The target, an anti-sigma factor antagonist from a Chloroflexota bacterium: MKREMRGTMEPEIRIIAPQGRLDAAGAQPLEVELKQRIAAGETRLIVDFQETRYIGSNGLRVLLAALKQAQEQGGALKLCGLIARLKEIFVMAGFDRVFEIFETREDAEKSFRN

The starting binder, a 65-residue minibinder: MSSSEEDEEIYYAARIFAALSSARKRPKSGEELLEAYLKVFEKLLENAEDEEEIDKAFYEYFEEQ

Computed backbone of the complex, before any changes:
Amino acid sequence: MKREMRGTMEPEIRIIAPQGRLDAAGAQPLEVELKQRIAAGETRLIVDFQETRYIGSNGLRVLLAALKQAQEQGGALKLCGLIARLKEIFVMAGFDRVFEIFETREDAEKSFRN
Amino acid sequence: MSSSEEDEEIYYAARIFAALSSARKRPKSGEELLEAYLKVFEKLLENAEDEEEIDKAFYEYFEEQ
Repeated sequence: MKREMRGTMEPEIRIIAPQGRLDAAGAQPLEVELKQRIAAGETRLIVDFQETRYIGSNGLRVLLAALKQAQEQGGALKLCGLIARLKEIFVMAGFDRVFEIFETREDAEKSFRN
Repeated sequence: MSSSEEDEEIYYAARIFAALSSARKRPKSGEELLEAYLKVFEKLLENAEDEEEIDKAFYEYFEEQ
């Protein structure tokens, strides 16, 4: 029996708030959850980094791959809550040209309603 | 800088920065840039034996800018 979807006019927005370091070990739970959400058709995703002070290469790979997978289904993965240090690194490395980055969850949620 | 390990860390950091900078040199759609960036990190992690060394080199290089 197929699972019935409600609210197809306003698809679900999923907010994921990883905690701690997004190194190889810390990025693994995030990768699993992102893949599960996308496989379930939940492709309007927000990752909130307010409790993350470090994002390693594996964390960045996970975010990039999930953005690609969400876009392949017509969705998006958006970022918010980066502490000032991480935001500066993201901008200098050019990640702001790849990801939509917002100050708060609320701003990121509003961006999906446009 | 006397150790070969430090030399390799500088080399990895320069490669990451150069690859990301190269991907930004010409106008690209967001999707094209995403693909280029993903390939940079996938290739680096595929070839690296110690992901922590890559991460250290990336942040140290970036903080020296």

The site is largely helical. Binder helix 2 lies along the target's Ser57 to Lys68 and reaches Val98, while helix 3 covers the target's Tyr54 to Ser57 and Arg85 to Ala93. All structures and binding outcomes here are computed predictions, not measurements.

## Variant 1

Glu35Asp/Phe58Met alters a salt bridge to the target's Lys68 and a ring resting on its Ile89. After these mutations, the binder is predicted to hold on more tightly, and both are kept. Asp35 preserves the bridge, while Met58 packs against the target's Gly56 and Leu60, perhaps because a flexible chain fits there better.

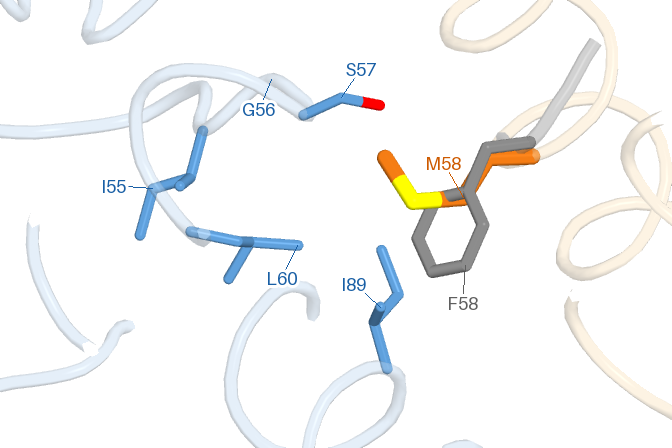
Phe58Met, with the old side chain gray, the new one orange, and target residues including Gly56, Leu60 and Ile89 blue. These views use one predicted model apiece and draw its polar contacts as dashes; the text counts only contacts that most of the models share.

## Variant 2

In Phe62Val/Glu63Asp, the phenylalanine touches the target's Ile89, Met92 and Ala93; the glutamate currently has no steady partner. This form is predicted to grip more tightly and becomes the running best. Val62 meets the target's Glu88, Ile89 and Met92, and Asp63 pairs with its Arg85. Binder Phe17 and Leu20 also reach Ala93, possibly using the space freed.

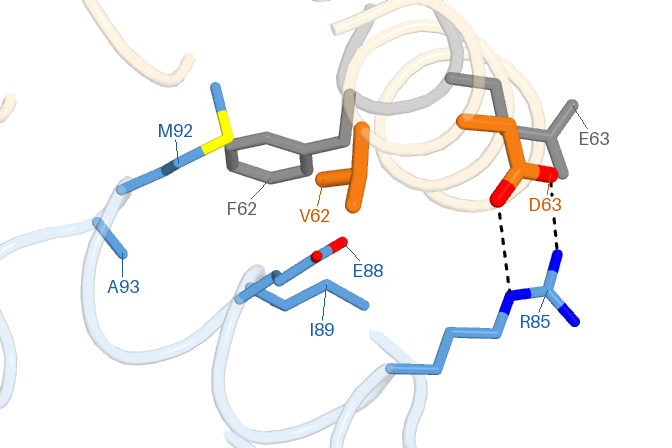
Phe62Val/Glu63Asp beside the target's Arg85, Glu88, Ile89 and Met92.

## Variant 3

Leu38Ile/Phe41Tyr changes two residues on the target's Leu64, the phenylalanine also touching Ser57, Leu60, Arg61 and Phe95. With these in the sequence, predicted affinity is far lower, and both are discarded. Ile38 trades the target's Ala65 for Lys68, while Tyr41 keeps the same neighbors. Burying a hydroxyl may be costly, as may branching near the helix backbone.

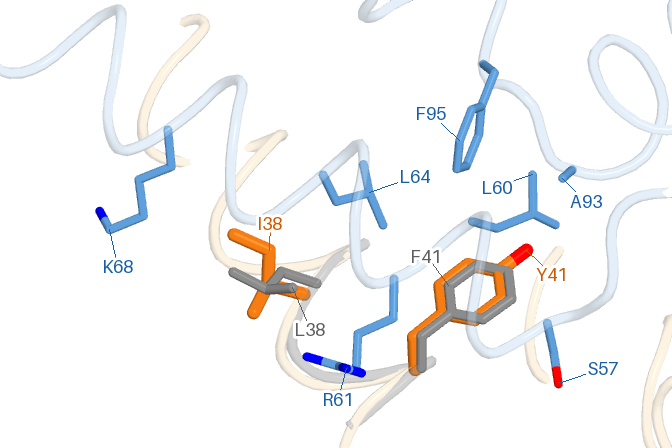
Leu38Ile/Phe41Tyr near the target's Leu60, Leu64 and Phe95.

## Variant 4

Leu20Ile/Arg24Gln/Glu31Arg/Tyr37Leu replaces a leucine on the target's Ala93, an arginine near its Arg97, a free glutamate, and a tyrosine against its Leu64, Gly94, Phe95 and Val98. The binder is expected to bind more tightly, and all four carry forward. Gln24 hydrogen-bonds to the target's Arg97, plausibly relieving repulsion. Ile20 adds the target's Met92, Arg31 grazes Gln71, and Leu37 retains Leu64, Gly94 and Val98. No single mutation can claim the gain.

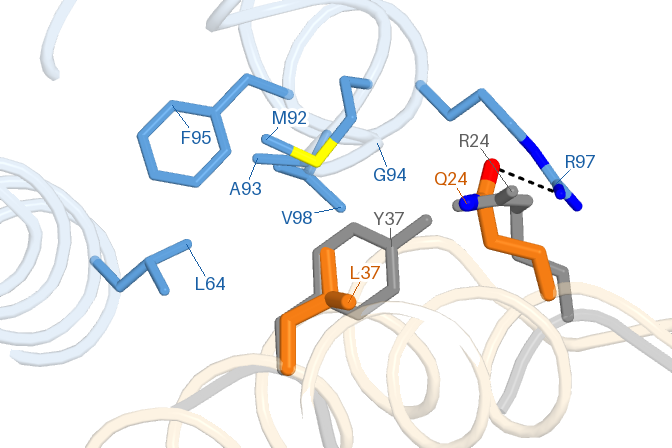
Tyr37Leu and Arg24Gln near the target's Leu64, Gly94, Arg97 and Val98.

## Variant 5

Gln24Arg/Val62Leu alters the partner of the target's Arg97 and the valine on its Glu88, Ile89 and Met92. The modelled hold is looser than the running best's, so neither stays. Leu62 keeps the same contacts, but Arg24 exchanges a hydrogen bond for proximity to a like charge, a likely penalty.

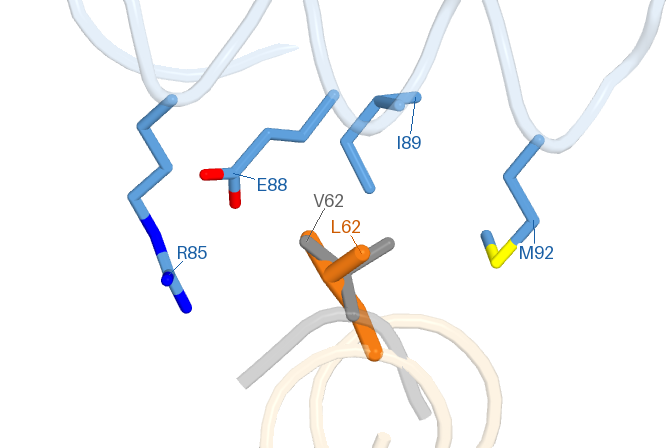
Val62Leu beside the target's Glu88, Ile89 and Met92.

## Variant 6

Leu34Phe/Phe41Lys changes a leucine on the target's Leu64, Leu67 and Lys68, and the ring over its Leu60 and Leu64. This form is predicted to grip far less tightly and is dropped. The binder cannot be placed reliably, so new contacts are unknown. Charge in a nonpolar patch is a plausible cause, as is crowding by Phe34.

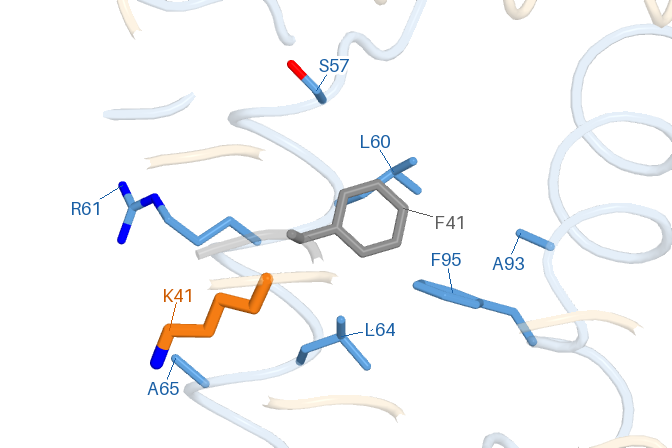
Phe41Lys with the target's Leu60, Leu64 and Phe95.

## Variant 7

Pro27Ala/Glu53Leu changes loop and helix 3 residues that lack steady target contacts. With this pair in place, computed affinity is higher, giving a new running best. Neither replacement engages the target, and small shifts elsewhere do not explain the gain. An effect on the binder's own fold is possible.

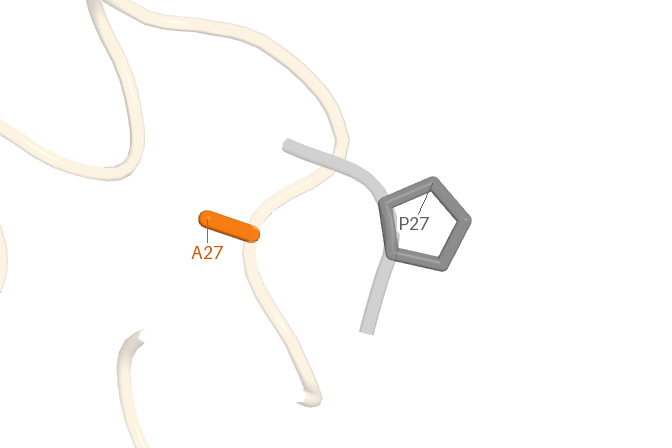
Pro27Ala, with the old binder laid onto the new pose and no target residue close enough to draw.

## Variant 8

Met1Pro/Val40Leu involves the binder's first residue and one in helix 2, neither steadily touching the target. Predicted binding remains about as before, and the running best stands. Both replacements stay off the interface, which probably explains the tolerance.

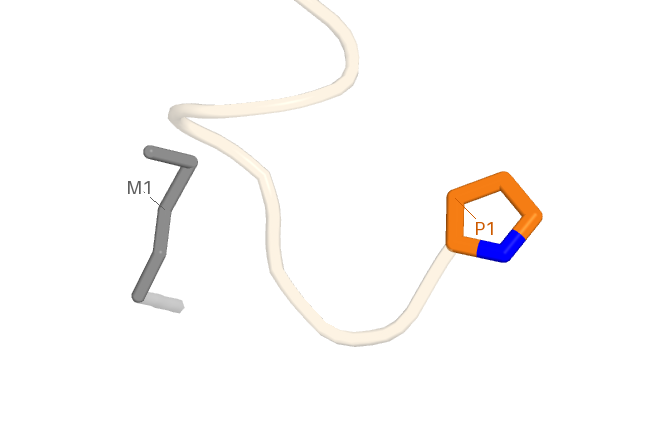
Met1Pro, with the old binder laid onto the new pose and no target residue near enough to show.

## Variant 9

Ile20Leu/Asn47Glu changes a contact with the target's Ala93 and a residue without a steady partner. Afterward, the binder is predicted to hold on about as tightly, and the pair is not kept. Leu20 still covers Ala93, suggesting either isomer serves, and Glu47 finds no partner.

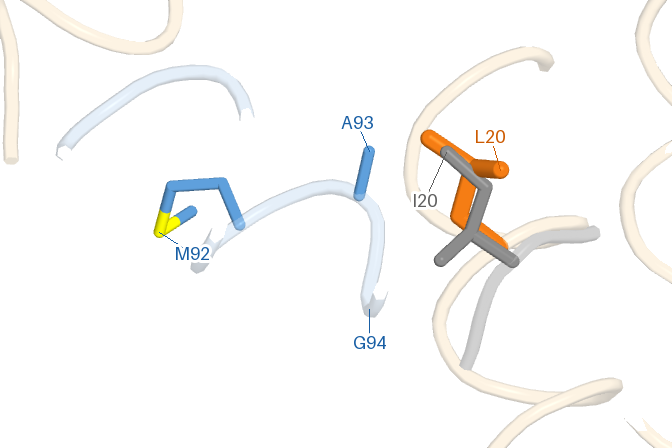
Ile20Leu beside the target's Met92, Ala93 and Gly94.

## Variant 10

Val40Leu/Glu51Val replaces the noncontacting valine and a glutamate that grazes the target's Ala24. This form has much the same predicted grip, leaving the running best in place. Leu40 remains clear of the target and Val51 only brushes its Ser57 and Asn58, so both seem peripheral.

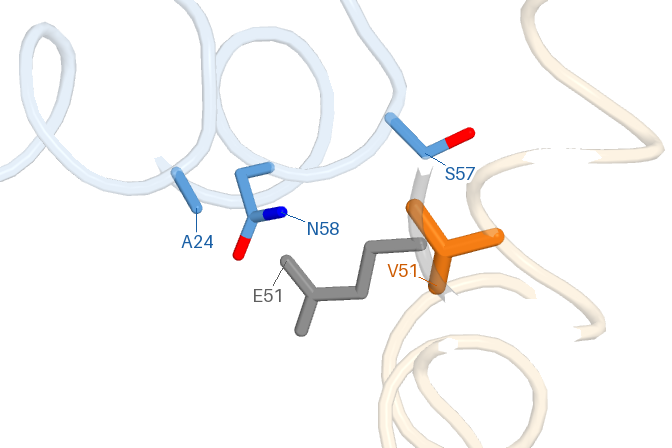
Glu51Val near the target's Ala24, Ser57 and Asn58.

## Variant 11

Leu38Met/Val62Phe alters the leucine on the target's Leu64 and Ala65 and the valine on its Glu88, Ile89 and Met92. With both present, expected affinity is lower, and they are set aside. Met38 additionally reaches the target's Lys68, while Phe62 loses Glu88. The ring may be too bulky there.

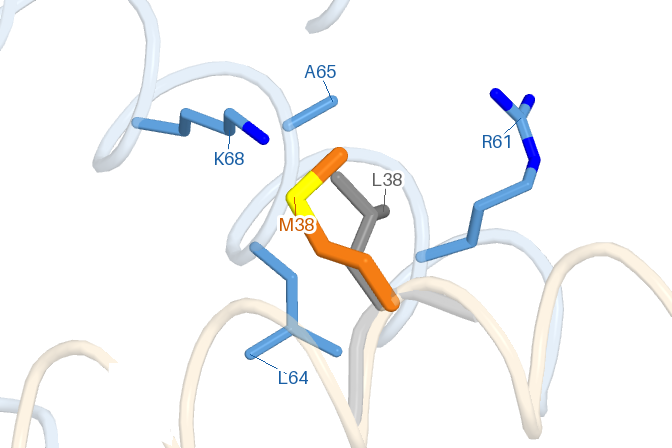
Leu38Met beside the target's Leu64, Ala65 and Lys68.

## Variant 12

Ile20Leu/Arg31Tyr revisits the contact with the target's Ala93 and replaces an arginine near its Lys68. The binder is predicted to bind about as before, so neither is adopted. Leu20 keeps Ala93, and Tyr31 skims the target's Lys68 and Gln71. Removing this like-charge pairing apparently matters little, perhaps because it is exposed to water.

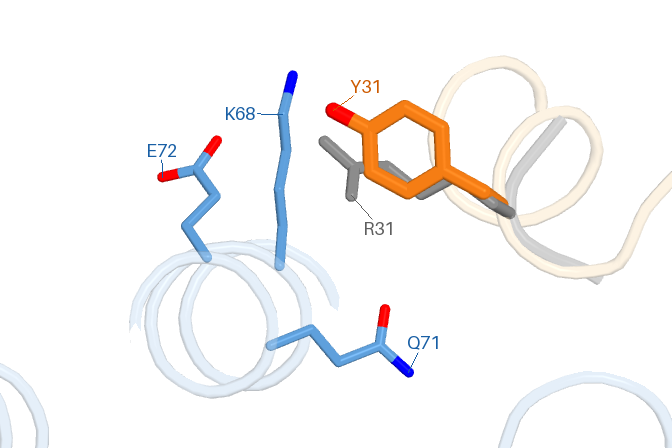
Arg31Tyr near the target's Lys68, Gln71 and Glu72.

## Variant 13

Leu38Val/Val62Phe again changes the residues on the target's Leu64 and Ala65 and its Glu88, Ile89 and Met92. The predicted hold is looser, and the running best remains. Val38 no longer reaches Ala65, and Phe62 again loses Glu88. Leucine at 38 and valine at 62 seem to fit best, though neither position is varied alone.

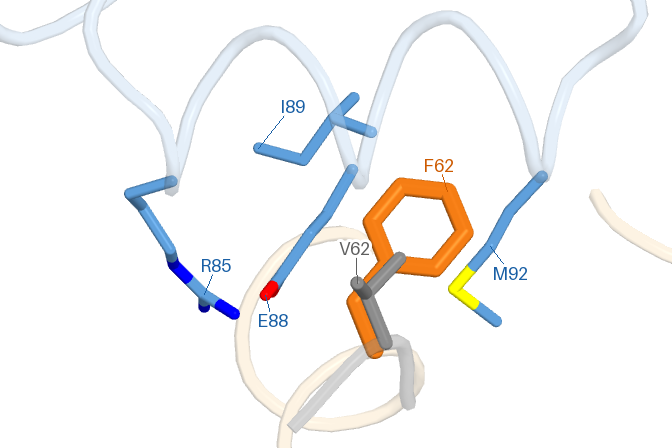
Val62Phe beside the target's Glu88, Ile89 and Met92.

## Variant 14

Phe17Leu/Leu44Glu/Ile54Leu/Asp55Glu changes a ring on the target's Met92, two residues grazing its Ser57, and an aspartate hydrogen-bonded to that serine. This form is computed to grip less tightly and is rejected. Glu55 keeps those bonds and adds one to the target's Tyr54, and Leu54 still grazes Ser57. However, Leu17 and Glu44 lack steady contacts, and binder Leu45 loses the target's Asn58 and Arg61. Lost packing may outweigh the extra bond.

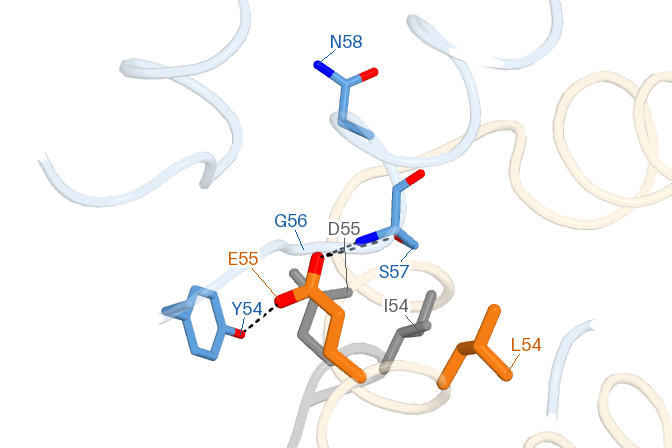
Asp55Glu and Ile54Leu near the target's Tyr54, Gly56 and Ser57.

## Variant 15

Ile20Arg/Leu45Met replaces the isoleucine on the target's Ala93 and a leucine against its Ser57, Asn58 and Arg61. Once these are in, predicted affinity is lower, so neither carries forward. Arg20 hydrogen-bonds to the backbone of the target's Val91, but Met45 loses Arg61, and binder Gln24 loses its bond to Arg97. Those losses may exceed the gain.

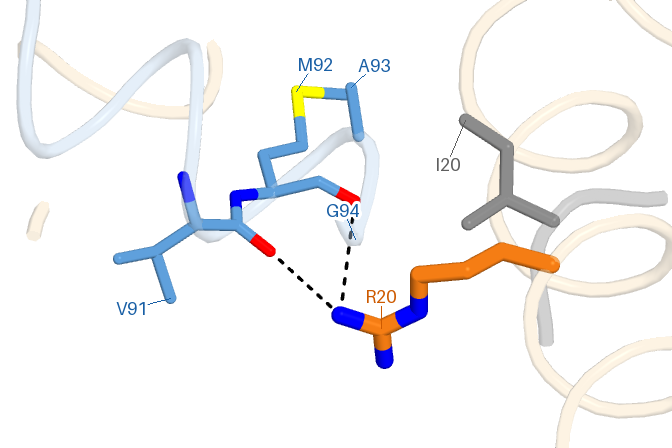
Ile20Arg beside the target's Val91, Ala93 and Gly94.

## Variant 16

Leu33Ile/Tyr59Phe alters a leucine on the target's Arg97 and Val98, and a tyrosine that lies against its Tyr54, Ile55, Arg85 and Ile89 and hydrogen-bonds to the Ile55 backbone. The binder is expected to bind far more loosely, and both are discarded. Each replacement keeps its packing partners, but the hydrogen bond disappears. The missing hydroxyl is the likelier cause, although Ile33 may contribute.

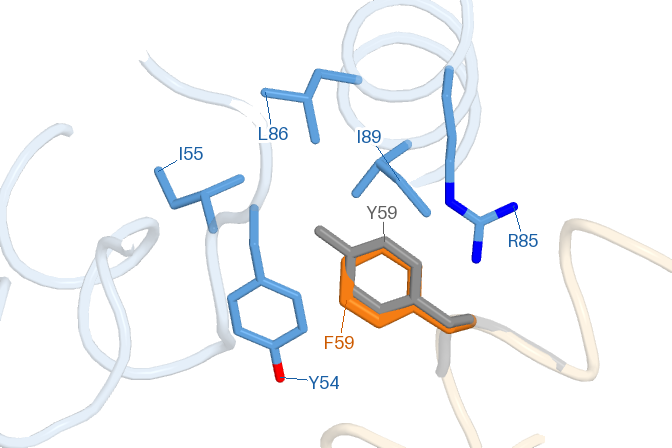
Tyr59Phe among the target's Tyr54, Ile55, Arg85 and Ile89.

## The resulting design

The overall best is variant 7, which includes the mutations of variants 1, 2 and 4: MSSSEEDEEIYYAARIFAAISSAQKRAKSGRELLDALLKVFEKLLENAEDEELIDKAMYEYVDEQ

Its predicted binding is far stronger than the starting binder's, and its interface is modelled with confidence.

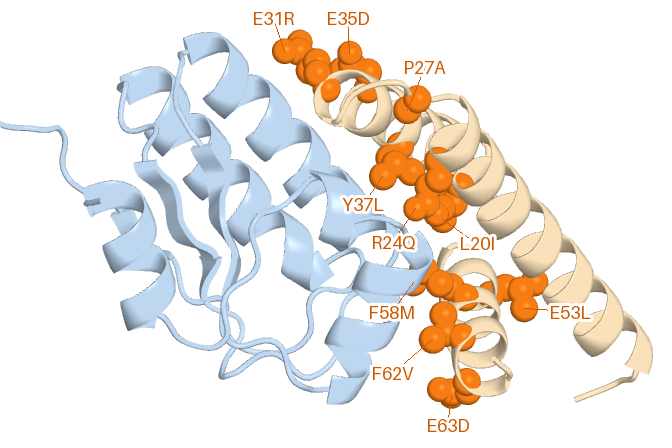
The final complex, with target pale blue, binder pale orange, and side chains that differ from the start as orange spheres.

## What the target asks of a binder

Since mutations come in groups, individual preferences are inferences. The predictions favor a nonpolar face on binder helix 2: leucines at 34, 37 and 38 and phenylalanine at 41 around the target's Leu64, flanked by Leu33 and Leu45. On helix 3 they favor flexible Met58, compact Val62, and Tyr59 with its bond to the target's Ile55 backbone.

Around this core, the binder's Asp35 and Asp63 pair with the target's Lys68 and Arg85, Asp55 bonds to its Ser57, and neutral Gln24 suits its Arg97. Binder position 20 accepts isoleucine or leucine, while 1, 31, 40, 47 and 51 appear tolerant.

The predictions disfavor polar or charged groups at binder position 41, arginine at 20 or 24, larger residues at 62, replacing Leu38, and removing the hydroxyl of Tyr59.